Client: How does a minibinder cover a site where hydrophobic side chains and exposed backbone lie among arginines and lysines? My target is a bacterial nuclear transport factor 2 family protein.

Its sequence is: MHKLYPLAIIALLSLVSTASAQSTADVAAIRQTALDYIEGWYEGNAERMERALHPELAKRIVRTNKDGVSQLGQMSAMSLVQGTRRGGGKNTLREQQQKDVTILDVYENAASVKIVAADWIDYLHMAKFNGRWVIINVLWELKPAR

The starting binder is: MTKEDYLEEAEEYKRRFEARGRGPADALDFVMEMILYSAYKRGEITLEELIELIERSTKIIYS

Modelled complex:
Amino acid sequence: MHKLYPLAIIALLSLVSTASAQSTADVAAIRQTALDYIEGWYEGNAERMERALHPELAKRIVRTNKDGVSQLGQMSAMSLVQGTRRGGGKNTLREQQQKDVTILDVYENAASVKIVAADWIDYLHMAKFNGRWVIINVLWELKPAR
Amino acid sequence: MTKEDYLEEAEEYKRRFEARGRGPADALDFVMEMILYSAYKRGEITLEELIELIERSTKIIYS
Repeated sequence: MHKLYPLAIIALLSLVSTASAQSTADVAAIRQTALDYIEGWYEGNAERMERALHPELAKRIVRTNKDGVSQLGQMSAMSLVQGTRRGGGKNTLREQQQKDVTILDVYENAASVKIVAADWIDYLHMAKFNGRWVIINVLWELKPAR
Repeated sequence: MTKEDYLEEAEEYKRRFEARGRGPADALDFVMEMILYSAYKRGEITLEELIELIERSTKIIYS
């Protein structure tokens, strides 16, 4: 005699539904912050950039100098906002303004996001700070010279 | 890094940005923020050296 297994896994579907609703809200907010950052840059919109960032943001790049030695560059939130206001991102032609956002992982109050821009890759750490998702760290790298 | 080393970096990033079809403003923004201001904040160059290197790097990049 073969046993018939019950196929009703209603409790599992309920858990998936609840997690999906919470994840969707966080994903939307995280994506909006990432867009405020990269679109704010391209638009020269300092107010969009500023609201995407924690004031104590650290943005860092490691480059190799001519002697093969690693060098750390860093930029503050204030410097990034001012560079945006100066219109640094507006030098990129609109048809070249790549802004591909990929959310890599979301926990309760922390997230990791990748942005592919026209000339660089950004790896972002975001946190929920006073109910808003803001960027607290950026590690970035220039794309290769052609 | 000597002053000459920083000027060689300005030449290199001019070439890198040009190779990607970017203009001198993009190269200068990178050199100023990620190289020169960063070095100054770390205490690796003085304010007087920063001012000189900004001027000379700008001339290189816009040449």

Consultant: It has to bury greasy surface while finding partners for the polar groups it covers. This binder uses its first two helices and the loop between them. All structures and binding effects here are computed, with none measured.

Client: What happens with the binder swaps arginine 16 to tryptophan, arginine 20 to phenylalanine and glutamate 33 to aspartate together?

Consultant: Predicted affinity decreases sharply, and the mutant cannot be placed reliably. Originally, binder Arg16 and Arg20 hydrogen-bond to target backbone, while Arg20 and Glu33 form salt bridges with target Asp119 and Arg86, respectively. No single swap can be blamed.

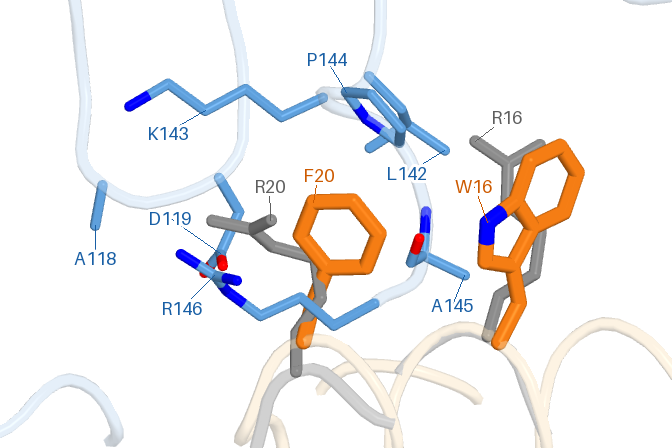
Arginine 16 to tryptophan and arginine 20 to phenylalanine, overlaid on the earlier pose near target Asp119 and Leu142, with old side chains gray, new ones orange and target residues blue. The close-ups each come from a single predicted structure, whose polar contacts are dashed; a bond that most other predictions lack is treated as absent in the text.

Client: What about serine 57 to threonine?

Consultant: Predicted affinity is essentially unchanged. Neither side chain engages the target steadily from helix 3, and the starting design remains the running best.

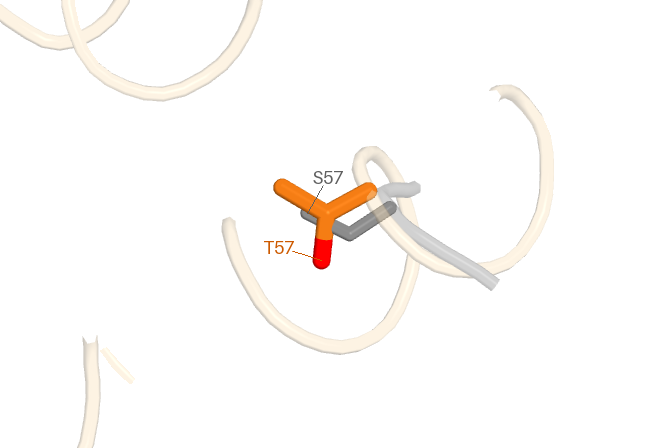
Serine 57 to threonine, with no target residue near enough to draw.

Client: And serine 38 to asparagine, in helix 2?

Consultant: That is predicted to strengthen binding. Serine hydrogen-bonds to the backbone of target Leu72 and Gln74. Asparagine keeps the Gln74 bond and rests against Gly73, so its longer amide may fit this strand more closely. Asn38 is carried forward.

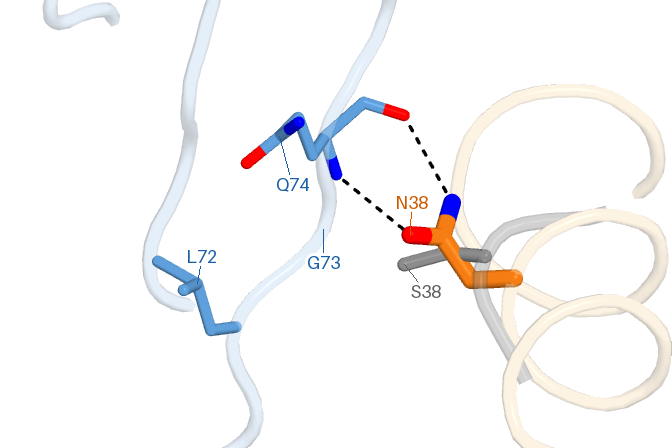
Serine 38 to asparagine beside target Leu72, Gly73 and Gln74.

Client: How does arginine 20 to phenylalanine fare alone?

Consultant: It underperforms the running best in silico. From helix 1, the ring lies against target Asp119, Leu142 and Lys143, but gives up the Asp119 salt bridge and the hydrogen bonds to Ala118 and Pro144 backbone. Packing apparently cannot repay those losses.

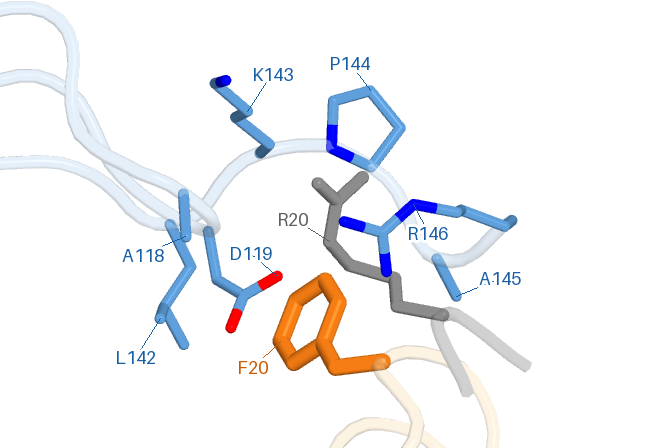
Arginine 20 to phenylalanine near target Ala118, Asp119, Leu142 and Lys143.

Client: What does glutamate 33 to serine do?

Consultant: It is expected to reduce affinity greatly, leaving no trustworthy binding arrangement. The glutamate reaches from helix 2 to touch target Met75 and pair with Arg86. Serine probably lacks both the length and the charge for that job.

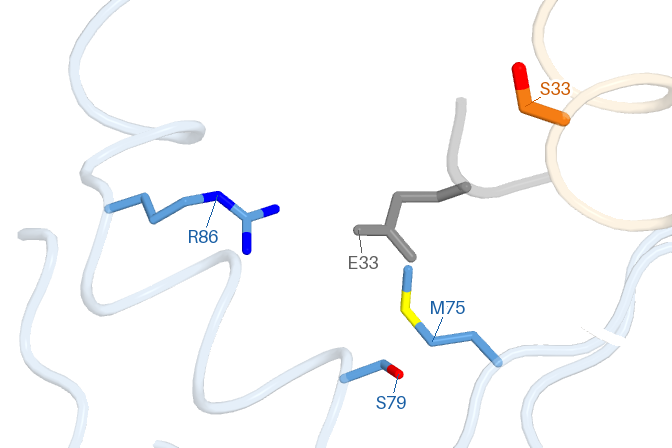
Glutamate 33 to serine, superimposed on the earlier pose near target Met75, Ser79 and Arg86.

Client: And alanine 19 to serine, in helix 1?

Consultant: This mutant comes out ahead in the prediction. Alanine only grazes target Ala145 and Arg146, whereas serine sits against Arg146 and hydrogen-bonds to its backbone. A small hydroxyl seems to turn proximity into a useful contact. Ser19 joins Asn38 in the running best.

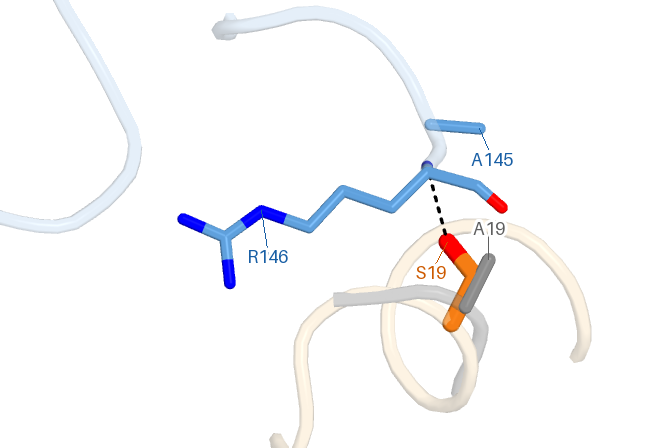
Alanine 19 to serine beside target Ala145 and Arg146.

Client: Suppose a mutant combines serine 19 to alanine, arginine 22 to isoleucine and glycine 23 to proline.

Consultant: Predicted affinity decreases steeply, and the binder's placement becomes uncertain. The swaps remove the hydroxyl by target Arg146, take away the binder loop's salt bridge to target Asp119 and probably stiffen that loop. Earlier designs dock with Ala19, so the loop swaps likely contribute, but their shares are unresolved.

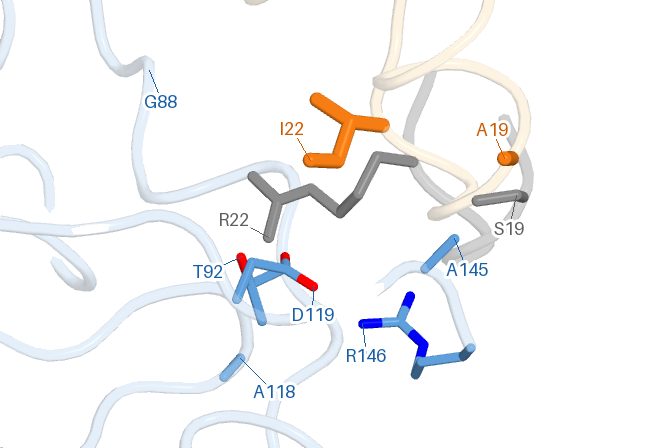
Arginine 22 to isoleucine and serine 19 to alanine, with target Thr92, Asp119 and Arg146.

Client: What about glutamate 9 to aspartate?

Consultant: It is predicted to weaken binding greatly. This helix 1 position loses its salt bridge to target Arg63, the binder shifts, and binder Glu33 parts from target Arg86. Since the charge is unchanged, reach is the likely issue: aspartate is one methylene shorter.

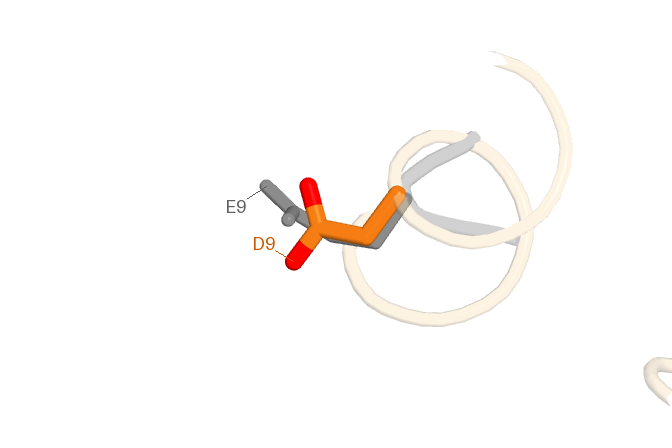
Glutamate 9 to aspartate, with the old binder overlaid on the new pose and no target residue close enough to show.

Client: And arginine 16 to glutamine?

Consultant: That comes out far behind in the prediction. Arginine stretches from helix 1 along target Leu142 and Ala145 and hydrogen-bonds to Lys143 backbone. Glutamine merely brushes that surface, and binder Arg20 also loses its bond to target Ala118. The long arginine may steady its neighbour as well as itself.

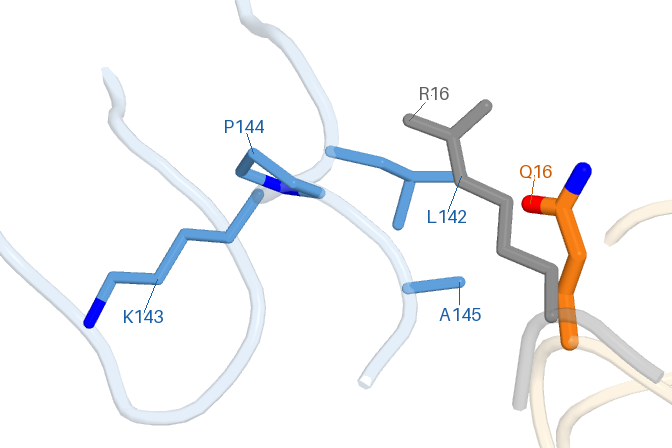
Arginine 16 to glutamine near target Leu142, Lys143 and Ala145.

Client: How about methionine 34 to glutamine, in helix 2?

Consultant: Predicted affinity decreases. Contact with target Ile61 and Trp140 survives, but that with Gly73 and Met75 goes. A polar amide is probably less suited to this largely hydrophobic patch.

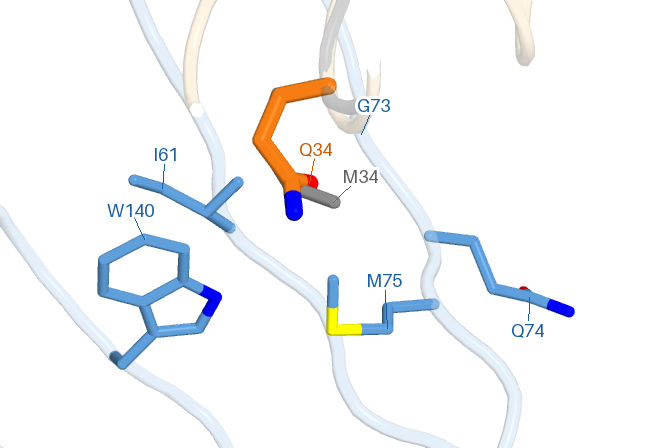
Methionine 34 to glutamine among target Ile61, Gly73, Met75 and Trp140.

Client: What comes of glycine 23 to proline, methionine 34 to tryptophan and serine 57 to threonine together?

Consultant: The combination is expected to enhance affinity, and all three enter the running best. Trp34 keeps methionine's partners, extends over target Lys59, Arg60 and Gln74, and bonds to Arg63 through its own backbone. In the binder's loop, Pro23 now touches target Asn91, and Arg22 bonds to that residue's backbone. Thr57 still makes no lasting contact. Broader packing and a firmer loop are both plausible causes, and this mutant cannot separate them.

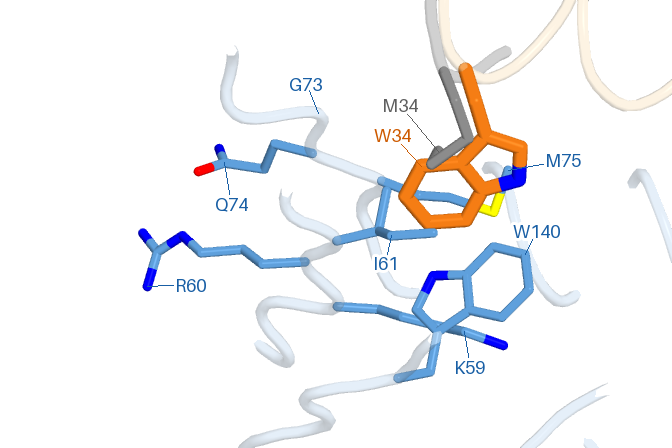
Methionine 34 to tryptophan among target Lys59, Arg60, Ile61, Met75 and Trp140.

Client: What does arginine 20 to leucine do?

Consultant: It is predicted to weaken binding. Leucine touches target Asp119 and Arg146 but, like phenylalanine, forfeits the salt bridge and the bonds to Ala118 and Pro144. Arginine's polar head appears worth having even near the target's positive Lys143 and Arg146.

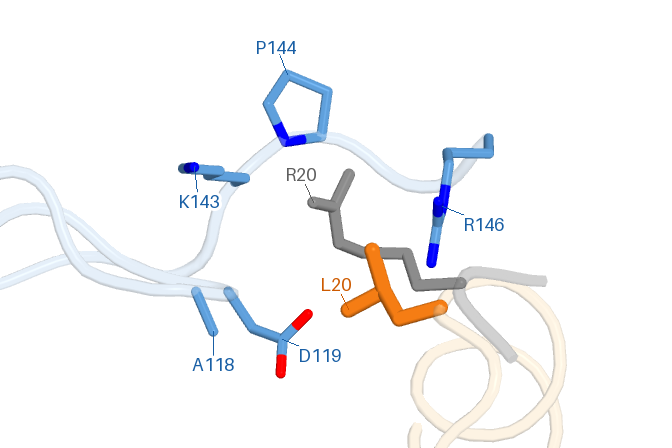
Arginine 20 to leucine near target Ala118, Asp119, Pro144 and Arg146.

Client: And arginine 42 to glutamate, in helix 2?

Consultant: The prediction is about level with the running best, so arginine stays. Its hydrogen bond to target Leu72 backbone disappears in the mutant with nothing replacing it, suggesting that it contributes little.

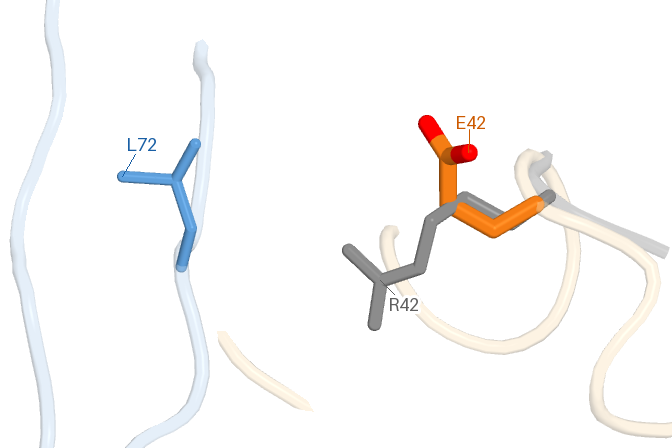
Arginine 42 to glutamate beside target Leu72.

Client: What about arginine 42 to aspartate?

Consultant: Again, predicted affinity hardly moves, and the swap is not kept. The Leu72 bond goes, as does binder Phe30's contact with target Arg63. Position 42 seems to tolerate either charge.

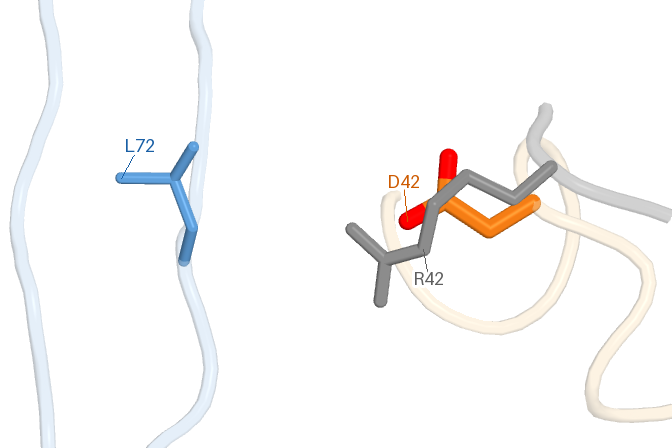
Arginine 42 to aspartate near target Leu72.

Client: How does phenylalanine 30 to isoleucine fare?

Consultant: The mutant underperforms in silico. The ring on helix 2 spans target Ile61, Arg63, Trp140 and Leu142, while isoleucine reaches only Trp140 and Leu142. Binder Pro23 also loses target Asn91, and Trp34 its backbone bond to Arg63. The ring's breadth seems to matter beyond being hydrophobic.

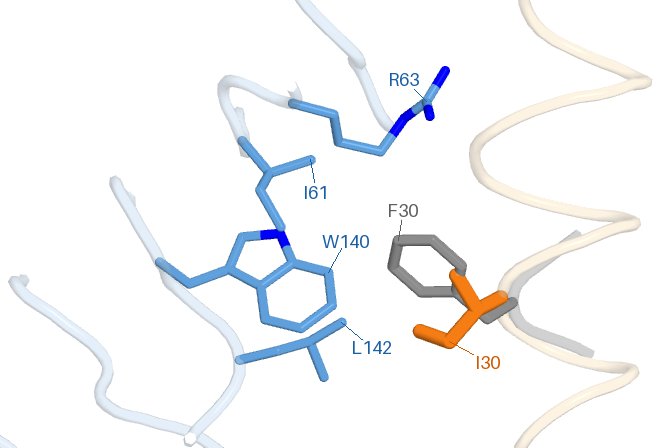
Phenylalanine 30 to isoleucine among target Ile61, Arg63, Trp140 and Leu142.

Client: And tryptophan 34 to valine?

Consultant: That is expected to reduce affinity. Of the wide target surface under tryptophan, valine touches only Met75, and a new salt bridge between binder Asp29 and target Arg86 does not compensate. Together with the glutamine result, this suggests a preference for bulky, mostly nonpolar side chains.

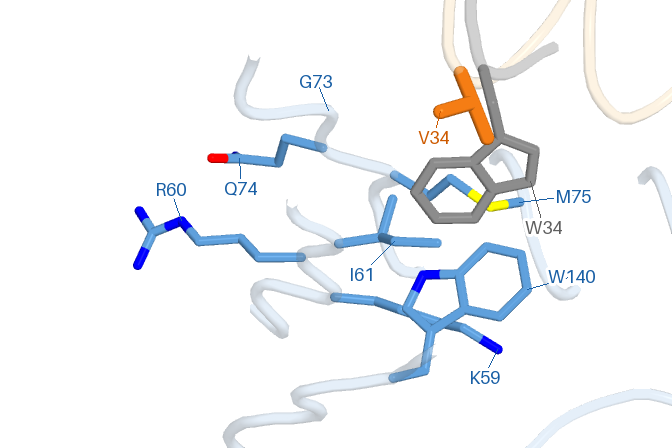
Tryptophan 34 to valine among target Lys59, Ile61, Met75 and Trp140.

Client: Which design is best overall?

Consultant: The one carrying alanine 19 to serine, glycine 23 to proline, methionine 34 to tryptophan, serine 38 to asparagine and serine 57 to threonine. It far outperforms the start in silico, with a confidently modelled interface.

Its sequence is: MTKEDYLEEAEEYKRRFESRGRPPADALDFVMEWILYNAYKRGEITLEELIELIERTTKIIYS

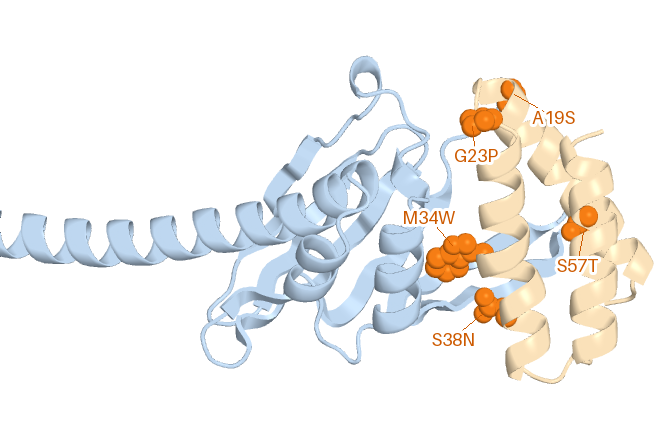
The whole final complex, with the target pale blue, the binder pale orange and side chains that differ from the start as orange spheres.

Client: So what does this target want from a binder?

Consultant: The predictions favor broad aromatic side chains at binder positions 30 and 34, covering the target's strands around Ile61 and Trp140. Around them, they favor long charged side chains: binder Glu9 and Glu33 reaching target Arg63 and Arg86, binder Arg16 lying along target Leu142 and bonding to nearby backbone, and binder Arg20 pairing with target Asp119. Binder Arg22 also pairs with Asp119, though neither it nor Pro23 is assessed alone. Neutral polar groups suit binder positions 19 and 38, where serine and asparagine meet target backbone.

The predictions argue against shortening the acid at 9, replacing Glu33 with a small neutral residue, trading Arg16 for glutamine or Arg20 for a hydrophobic group, and putting smaller side chains at 30 or 34 or an amide at 34. Positions 42 and 57 appear indifferent to the swaps considered.